The target was a bacterial poly(A) polymerase, possibly a single domain of the enzyme. Its site combined a largely hydrophobic helical surface with neighbouring strands and loops rich in charged residues.

Target sequence: MKIKNITDIDGFFKVIDSCQGKVELITGEGDRLNLKSKLCQYVSLTSILKTDVEIPELELVAYEPEDTEKIIKFLMKG

Starting minibinder, 79 residues: NERAELERITREIEREVSVRELDRMAVELGGYPPTPGPFAGLNALGYLVDNLFPDPDNSPAAVVKKLKATHERIKAALQ

Co-folded model of the target and the binder:
């Protein structure tokens, strides 16, 4: 799923942390970042999601369907 | 802030330790599958942090402490 302009970053982290399986952030160049890693979450989001510059297409992939549902519900709510 | 400190320490580790060494340590610890590309080092380091220090405290300050402790473990392993 494509993502853009997350305003509730702490809530986003909480949803990712609640996921059972792997969750990856995929850049427009196809590079994969493991978002289940807390280090990766904190380091990646300061450079990717917090920028004032337009972000290229970013994609979030959850490997369990229930995790995908949790993330979609969070994104639609906010 | 803690996120800036995490970036600083991560870059320091990446200057001191090759992606190959980080991957090797992560594979040895728990069968980590290395990823190619510019996030390879960060992914491996994050795996080490989470698996060496599995404390459920997820606060940025707690992750700074885990990363510093992980850095010390890496330095000891490379002596």
């Amino acid at each position: 799923m494509k993502i853009k302009n997350i305003t509730d970053i702490d809530g986003f982290f909480k949803v990712i942390d609640s996921c059972q399986g792997k969750v990856e952030l995929i850049t427009g160049e196809g590079d994969r970042l493991n978002l289940k890693s807390k280090l990766c979450q904190y380091v990646s989001l300061t450079s990717i999601l917090k920028t004032d510059v337009e972000i290229p297409e970013l994609e979030l992939v959850a490997y369990e369907p229930e995790d995908t549902e949790k993330i979609i519900k969070f994104l639609m709510k906010g | 802030n803690e996120r800036a400190e995490l970036e600083r320490i991560t870059r320091e580790i990446e200057r001191e330790v090759s992606v190959r060494e980080l991957d090797r340590m992560a594979v040895e610890l728990g069968g980590y599958p290395p990823t190619p590309g510019p996030f390879a080092g960060l992914n491996a380091l994050g795996y080490l942090v989470d698996n060496l220090f599995p404390d459920p405290d997820n606060s940025p300050a707690a992750v700074v402490k885990k990363l510093k402790a992980t850095h010390e473990r890496i330095k000891a392993a490379l002596q």

Target Leu39, Tyr42 and Val43 lay on the helical surface, and target Asp31 to Asn34 ran along a strand. All structures were computed, and the binding outcomes were derived from their interfaces rather than measured. Each variant was compared with the best design at that point, termed the parent sequence.

## Variant 1

The binder received tyrosine in place of Arg3 and arginine in place of Phe39. Arg3, in helix 1, had contacted target Tyr42 and Thr46, while the loop residue Phe39 had covered target Thr27, Asp31, Arg32 and Leu33. When these edits were introduced, predicted binding improved, and both were carried forward.

Tyr3 lay against target Tyr42 and Leu45, and Arg39 against target Asp31. A positive charge beside that aspartate may have helped, as may aromatic packing at position 3.

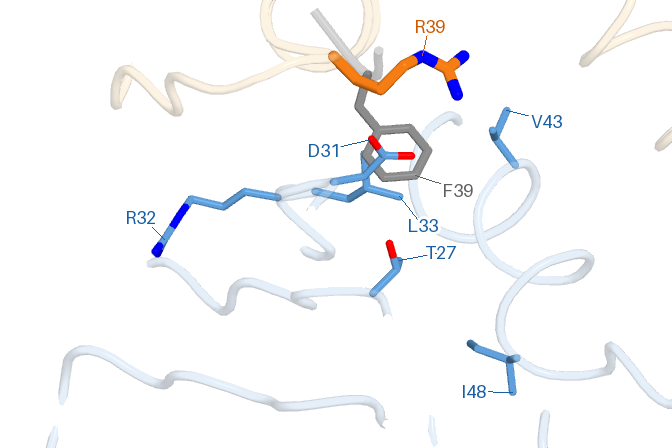
Arginine in place of Phe39 near target Asp31, Arg32 and Leu33, with the old side chain gray, the new one orange and target residues blue. Here and below, any dashes link polar atoms that lie close in one sampled model; the text counts only contacts that most of the models share.

## Variant 2

The edits were isoleucine in place of Leu45 and serine in place of both Asp50 and Val63. In helix 3, Leu45 had contacted target Leu39, and Asp50 had grazed target Lys36 to Lys38. Val63, in helix 4, had met target Leu39 and Tyr42. Bearing these edits, the binder was predicted to bind far less strongly.

Ile45 still met target Leu39, but Ser63 reached only target Tyr42, and Ser50 made no lasting contact. Poorer burial of the target leucine was a plausible cause.

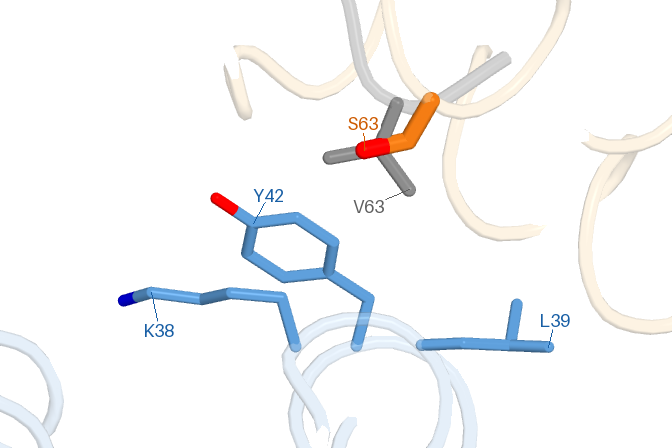
Serine in place of Val63, with target Lys38, Leu39 and Tyr42.

## Variant 3

Helix 1 received alanine in place of Glu7, which had brushed target Val43, and leucine in place of Glu14, which had no regular target partner. In the predictions, this variant looked like a worse binder than the parent sequence.

Ala7 kept the marginal contact, Leu14 gained none, and binder Arg39 formed a salt bridge with target Asp31. These contacts did not explain the decline.

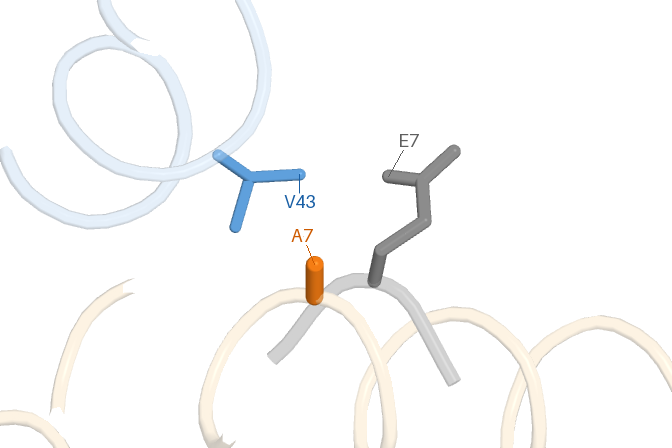
Alanine in place of Glu7, beside target Val43.

## Variant 4

This variant had glutamine in place of Asn1, arginine in place of Tyr3 and phenylalanine in place of Arg39. Asn1 had lain outside the interface, Tyr3 against target Tyr42 and Leu45, and Arg39 against target Asp31. The edits left the modelled hold on the target looser.

Gln1 remained unengaged, Arg3 contacted target Tyr42 and formed a salt bridge with target Asp10, and Phe39 regained its broad strand contacts. This near return to the starting sequence supported the first pair of edits without separating their effects.

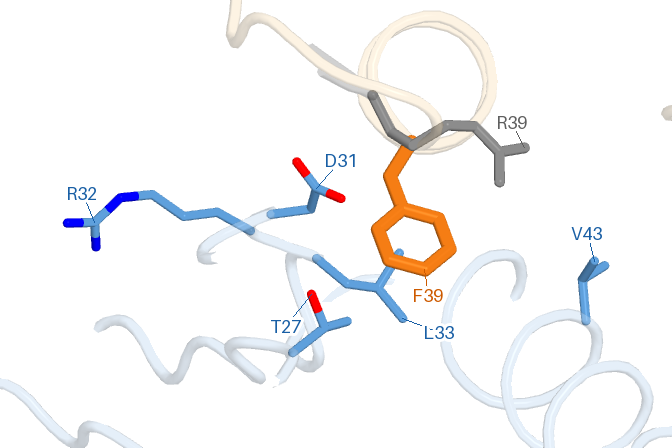
Phenylalanine in place of Arg39, with target Thr27, Asp31, Arg32 and Leu33.

## Variant 5

The edits were serine in place of Gly46, glutamine in place of Asn58 and leucine in place of Pro60. Gly46, in helix 3, had skimmed target Ser37 and Leu39. The loop residue Asn58 had contacted target Lys38 and made a backbone hydrogen bond to target Tyr42, against which Pro60 of helix 4 rested. Computed binding strength seemed lower than for the parent sequence.

Gln58 preserved the old contacts, while Ser46 and Leu60 added hydrogen bonds to target Ser37 and Tyr42, respectively. Binder Asn43, however, lost its packing with target Leu33. The larger side chains may have disturbed a close fit.

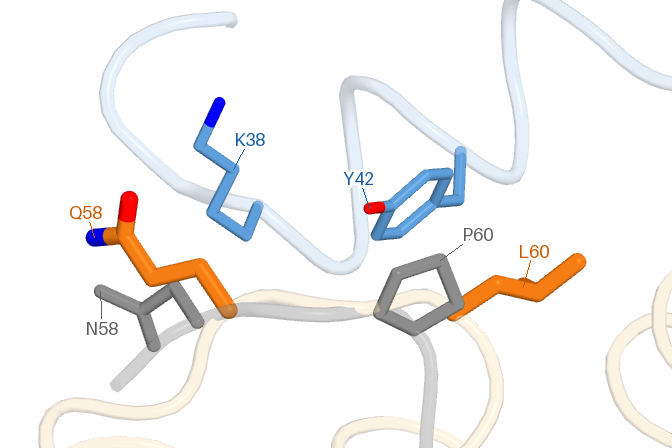
Glutamine in place of Asn58 and leucine in place of Pro60, with target Lys38 and Tyr42.

## Variant 6

The binder received histidine in place of Pro36, glutamate in place of Val49 and isoleucine in place of Leu67. The loop proline had grazed target Arg32. Target Leu39 had been contacted by Leu67 of helix 4 and, lightly, by Val49 of helix 3. When these edits were introduced, predicted binding was greatly weakened.

No reliable bound arrangement emerged. A carboxylate near the hydrophobic target leucine may have been costly to bury.

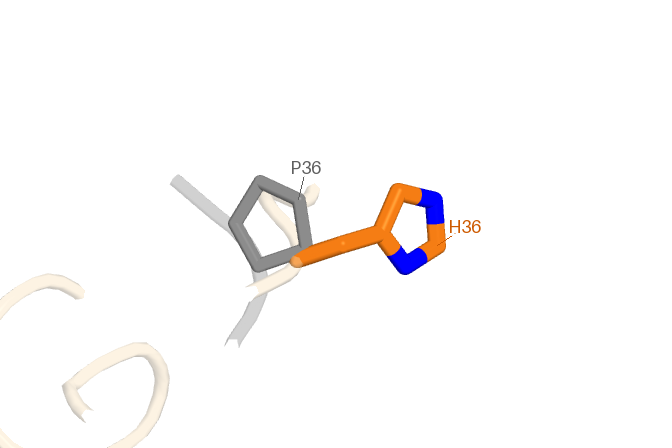
Histidine in place of Pro36, overlaid on the parent pose, with no target residue close enough to draw.

## Variant 7

This variant had tyrosine in place of Pro36, histidine in place of Leu42 and alanine in place of Asp50. Leu42, in helix 3, had nestled against target Leu39, Cys40 and Val43, whereas the other residues had made only glancing contacts. With these edits, the binder was expected to bind much less strongly.

The binder could not be placed with confidence. A polar histidine ring probably suited the hydrophobic patch poorly, although that edit was not isolated.

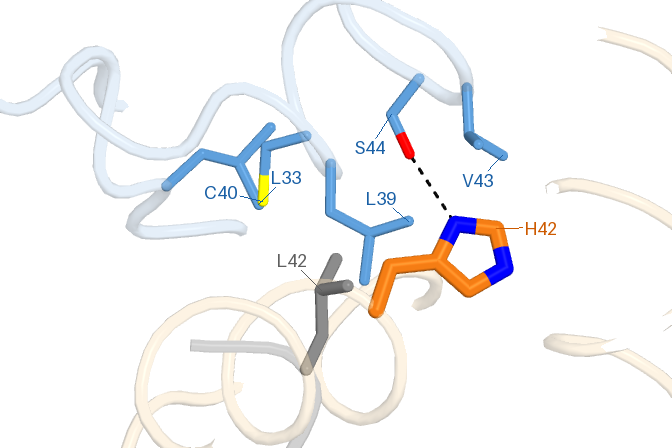
Histidine in place of Leu42, with target Leu39, Cys40 and Val43.

## Variant 8

The edits were leucine in place of Arg39, valine in place of Leu45 and glutamate in place of Pro60. The old residues had contacted target Asp31, Leu39 and Tyr42, respectively. As modelled, the variant looked like a far worse binder than the parent sequence.

Its position on the target was uncertain. Valine may have been too short to cover target Leu39, and glutamate may have suited the target tyrosine less than compact, nonpolar proline did.

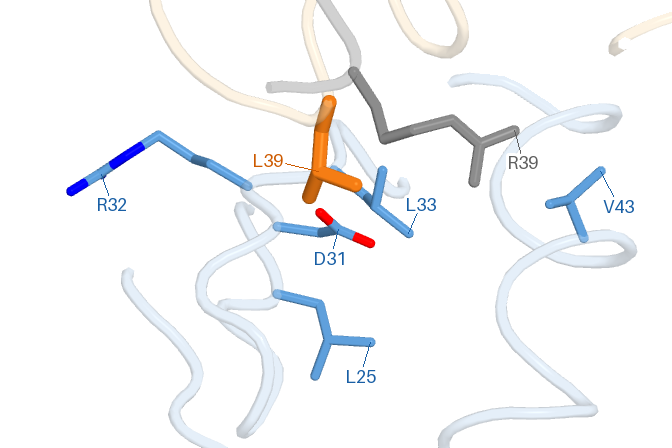
Leucine in place of Arg39, overlaid on the parent pose near target Asp31, Arg32 and Leu33.

## Variant 9

The binder received phenylalanine in place of Thr10, glutamine in place of Leu42 and arginine in place of Leu67. Thr10, in helix 1, had brushed target Leu39 and Val43, and both binder leucines had helped enclose target Leu39. The edits left the predicted hold on the target far looser.

No dependable complex was obtained. Polar and charged groups around target Leu39 were a likely liability, and phenylalanine may have added crowding.

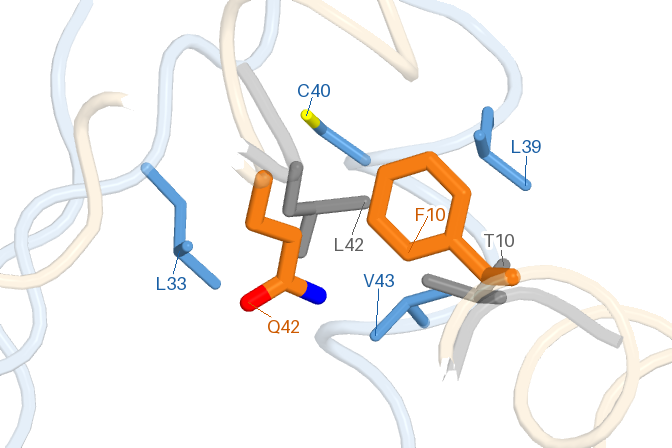
Glutamine in place of Leu42 and phenylalanine in place of Thr10, overlaid on the parent pose near target Leu39, Cys40 and Val43.

## Variant 10

This variant had phenylalanine in place of Leu42, histidine in place of Leu45 and arginine in place of Pro60. Both leucines had contacted target Leu39, and the proline target Tyr42. Predicted binding strength seemed much lower than for the parent sequence.

New contacts could not be assigned reliably. Rigid rings may have fitted poorly where the leucines had been, and arginine brought charge to a nonpolar contact.

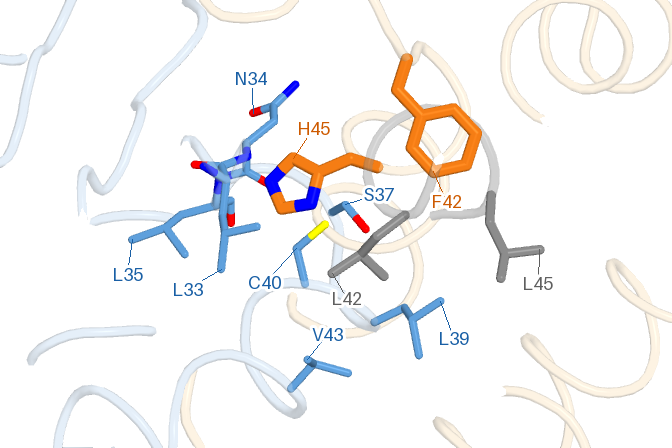
Phenylalanine in place of Leu42 and histidine in place of Leu45, overlaid on the parent pose near target Leu33, Leu39 and Val43.

## Variant 11

The edits were glutamate in place of Pro34, histidine in place of Leu45 and phenylalanine in place of Leu67. The loop proline had lacked a consistent target partner, while both leucines had met target Leu39. When these edits entered the parent sequence, computed binding was sharply weakened.

The binding geometry remained unresolved. Disrupted aliphatic packing around target Leu39 was again a reasonable explanation.

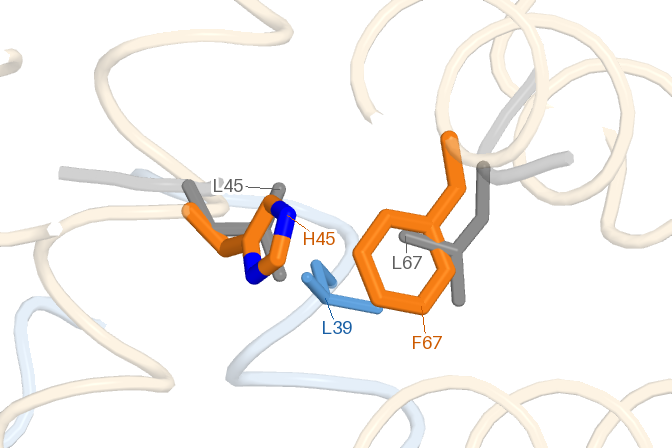
Phenylalanine in place of Leu67 and histidine in place of Leu45, with target Leu39.

## Variant 12

The binder received isoleucine in place of Glu7, alanine in place of Pro33 and leucine in place of Val49. Glu7 had grazed target Val43, Val49 had grazed target Leu39, and the loop residue Pro33 had been unengaged. Bearing these edits, the binder bound with about the same predicted strength, and the parent sequence was retained.

Ile7 settled against target Val43, but binder Leu42 and Leu49 no longer held steady contact with target Leu39. The gain and losses may have cancelled.

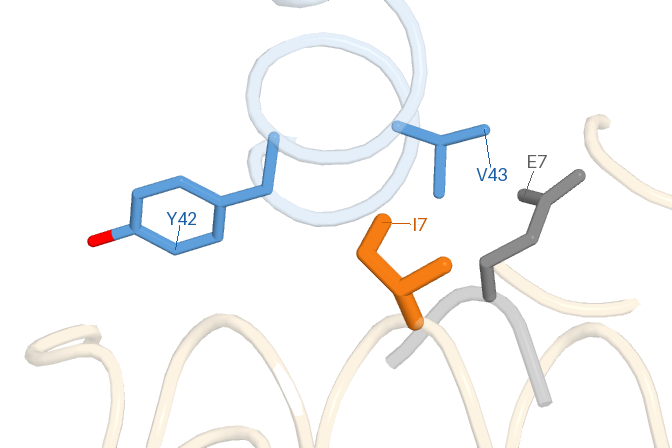
Isoleucine in place of Glu7, with target Tyr42 and Val43.

## Variant 13

The edits were serine in place of Leu45, which had contacted target Leu39, and methionine in place of Asn58, which had engaged target Lys38 and Tyr42. The variant looked, in prediction, like a much worse binder than the parent sequence.

No trustworthy placement was found. Small, polar serine probably could not reproduce the leucine packing, though the loop edit may also have contributed.

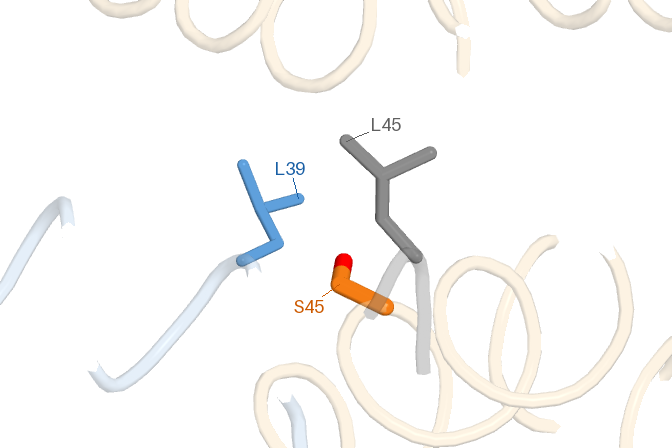
Serine in place of Leu45, overlaid on the parent pose beside target Leu39.

## Variant 14

This variant had serine in place of Glu7, methionine in place of Leu42 and arginine in place of Tyr47. Leu42 had contacted target Leu39, Cys40 and Val43. Glu7 had skimmed target Val43, and Tyr47, in helix 3, target Ser37. The edits left the computed hold on the target looser.

Met42 retained target Cys40 and Val43 but lost target Leu39, while Ser7 made only faint contacts and Arg47 none that persisted. Flexible, nonpolar methionine may have been only a partial substitute for leucine.

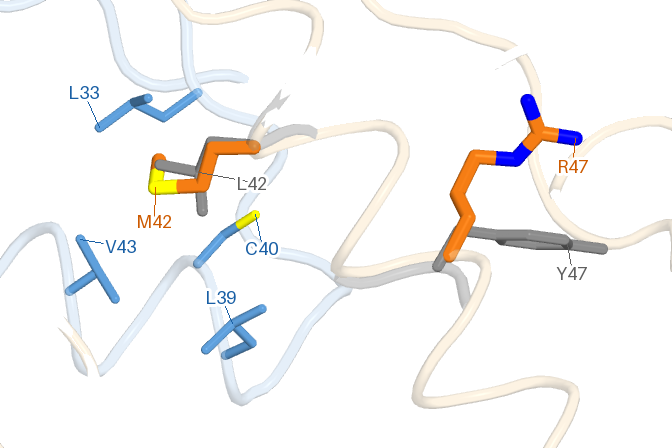
Methionine in place of Leu42 and arginine in place of Tyr47, with target Leu39, Cys40 and Val43.

## Variant 15

The binder loop received lysine in place of Pro38 and leucine in place of Arg39. Both old residues had rested against target Asp31. Modelled binding strength seemed level with that of the parent sequence, which was kept.

Lys38 made a backbone hydrogen bond to target Asp31, and the new leucine covered target Asp31, Arg32 and Leu33. Binder Glu7 also gained a hydrogen bond to target Thr46. Broader packing and a relocated positive charge may have compensated for the missing arginine.

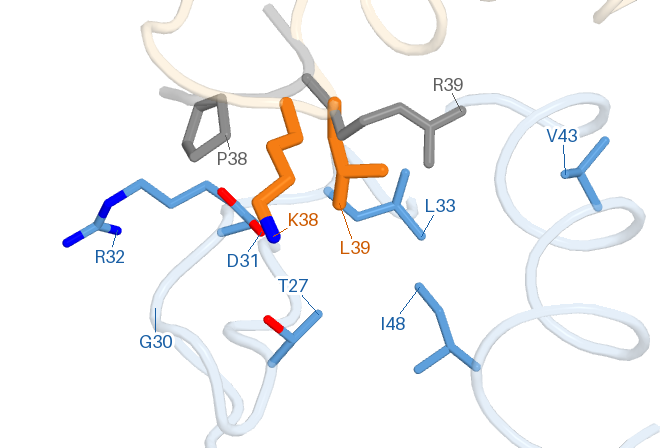
Leucine in place of Arg39 and lysine in place of Pro38, with target Asp31, Arg32 and Leu33.

## Variant 16

The edits were arginine in place of Tyr3, asparagine in place of Asp23 in helix 2, and methionine in place of Leu48 in helix 3. Only Tyr3 had made steady contacts, with target Tyr42 and Leu45. When these edits were introduced, predicted binding improved, and the variant became the parent sequence.

Arg3 kept target Tyr42, while Asn23 and Met48 stayed off the interface. Binder Pro36 now packed against target Arg32, and Arg39 formed salt bridges with target Glu29 and Asp31. The benefit may have arisen indirectly, through better seating of this loop.

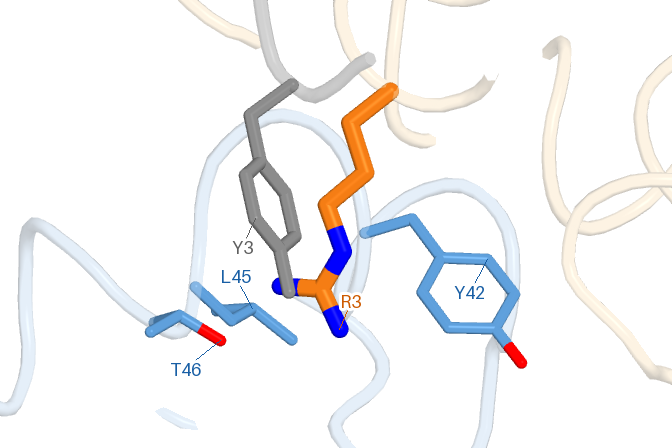
Arginine in place of Tyr3, with target Tyr42, Leu45 and Thr46.

## Variant 17

The binder received alanine in place of Glu7, leucine in place of Glu14 and, in helix 4, alanine in place of Glu72. Only Glu7 had engaged the target, at Val43. Bearing these edits, the binder was predicted to bind more strongly, and all were carried forward.

Ala7 merely brushed target Val43. Binder Thr35 gained contact with target Arg32, while binder Leu6 and Tyr47 lost target Leu39 and Asn34, respectively. These changes did not clearly explain the gain. The same helix 1 edits had fared worse in variant 3, suggesting that Ala72 or the altered parent sequence mattered.

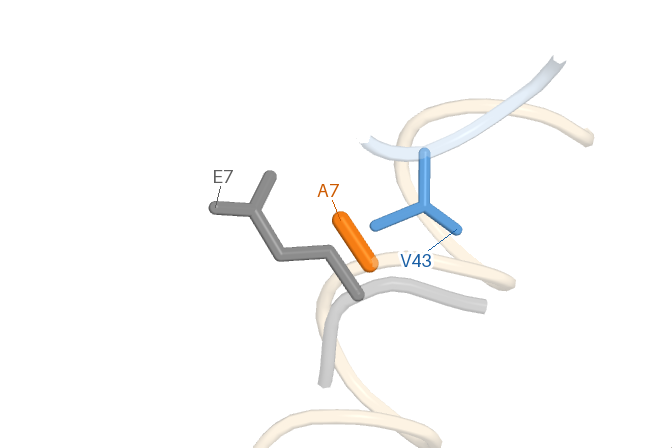
Alanine in place of Glu7, next to target Val43.

## Variant 18

This variant had serine in place of Pro38 and aspartate in place of Asn43. Pro38 had contacted target Glu29 and Asp31. Asn43, in helix 3, had touched target Leu33 and hydrogen bonded to the backbone of target Asn34. As computed, the variant looked like a far worse binder than the parent sequence.

Asp43 kept only the hydrogen bond, and Ser38 disengaged. Binder Pro36 lost target Arg32, and Arg39 lost its links to target Glu29 and Ser44. A more flexible loop and added negative charge near acidic target residues were both possible causes.

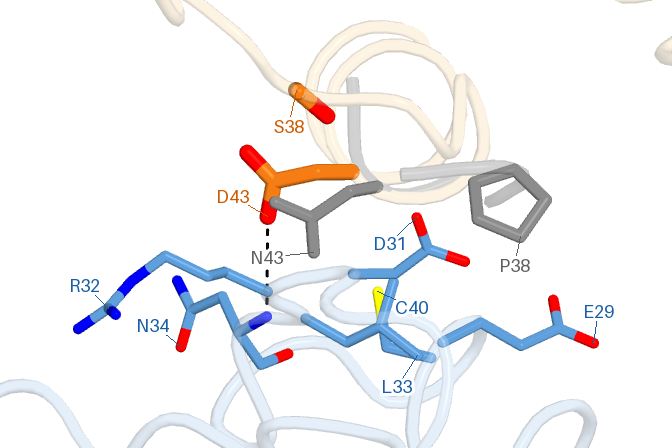
Aspartate in place of Asn43 and serine in place of Pro38, with target Glu29, Asp31, Leu33 and Asn34.

## Final design and target preferences

Variant 17 was the best design overall, with a confidently modelled interface and far stronger predicted binding than the start. It carried alanine in place of Glu7 and Glu72, leucine in place of Glu14, asparagine in place of Asp23, arginine in place of Phe39 and methionine in place of Leu48.

Final sequence: NERAELARITREILREVSVRELNRMAVELGGYPPTPGPRAGLNALGYMVDNLFPDPDNSPAAVVKKLKATHARIKAALQ

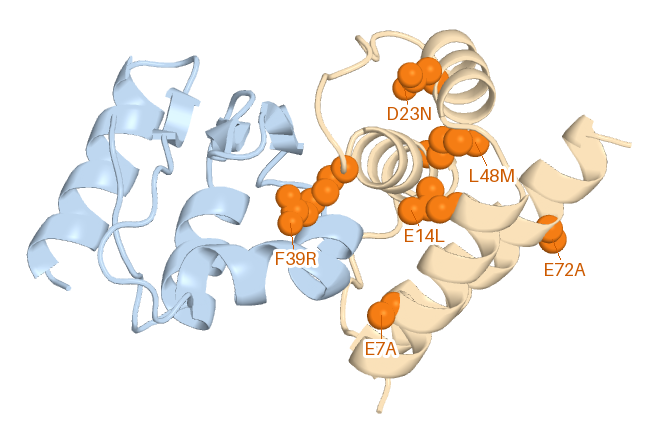
The final complex, with the target pale blue, the binder pale orange and side chains differing from the start as orange spheres.

Because edits came in groups, preferences at individual positions remained inferences. On the helical surface, the predictions favored leucines at binder positions 42, 45 and 67 around target Leu39, with binder Arg3, Leu6, Asn58, Pro60 and Val63 surrounding target Tyr42. Along the strand, they favored neutral Asn43, a loop retaining Pro36 and Pro38, and a positive side chain near target Glu29 and Asp31, supplied by binder Arg39.

The predictions disfavored polar, charged or aromatic replacements for those leucines, and even variants with isoleucine, valine or methionine there fared worse. Variants replacing binder Asn58, Pro60 or Val63 were likewise disfavored, as was serine at position 38 combined with aspartate at position 43.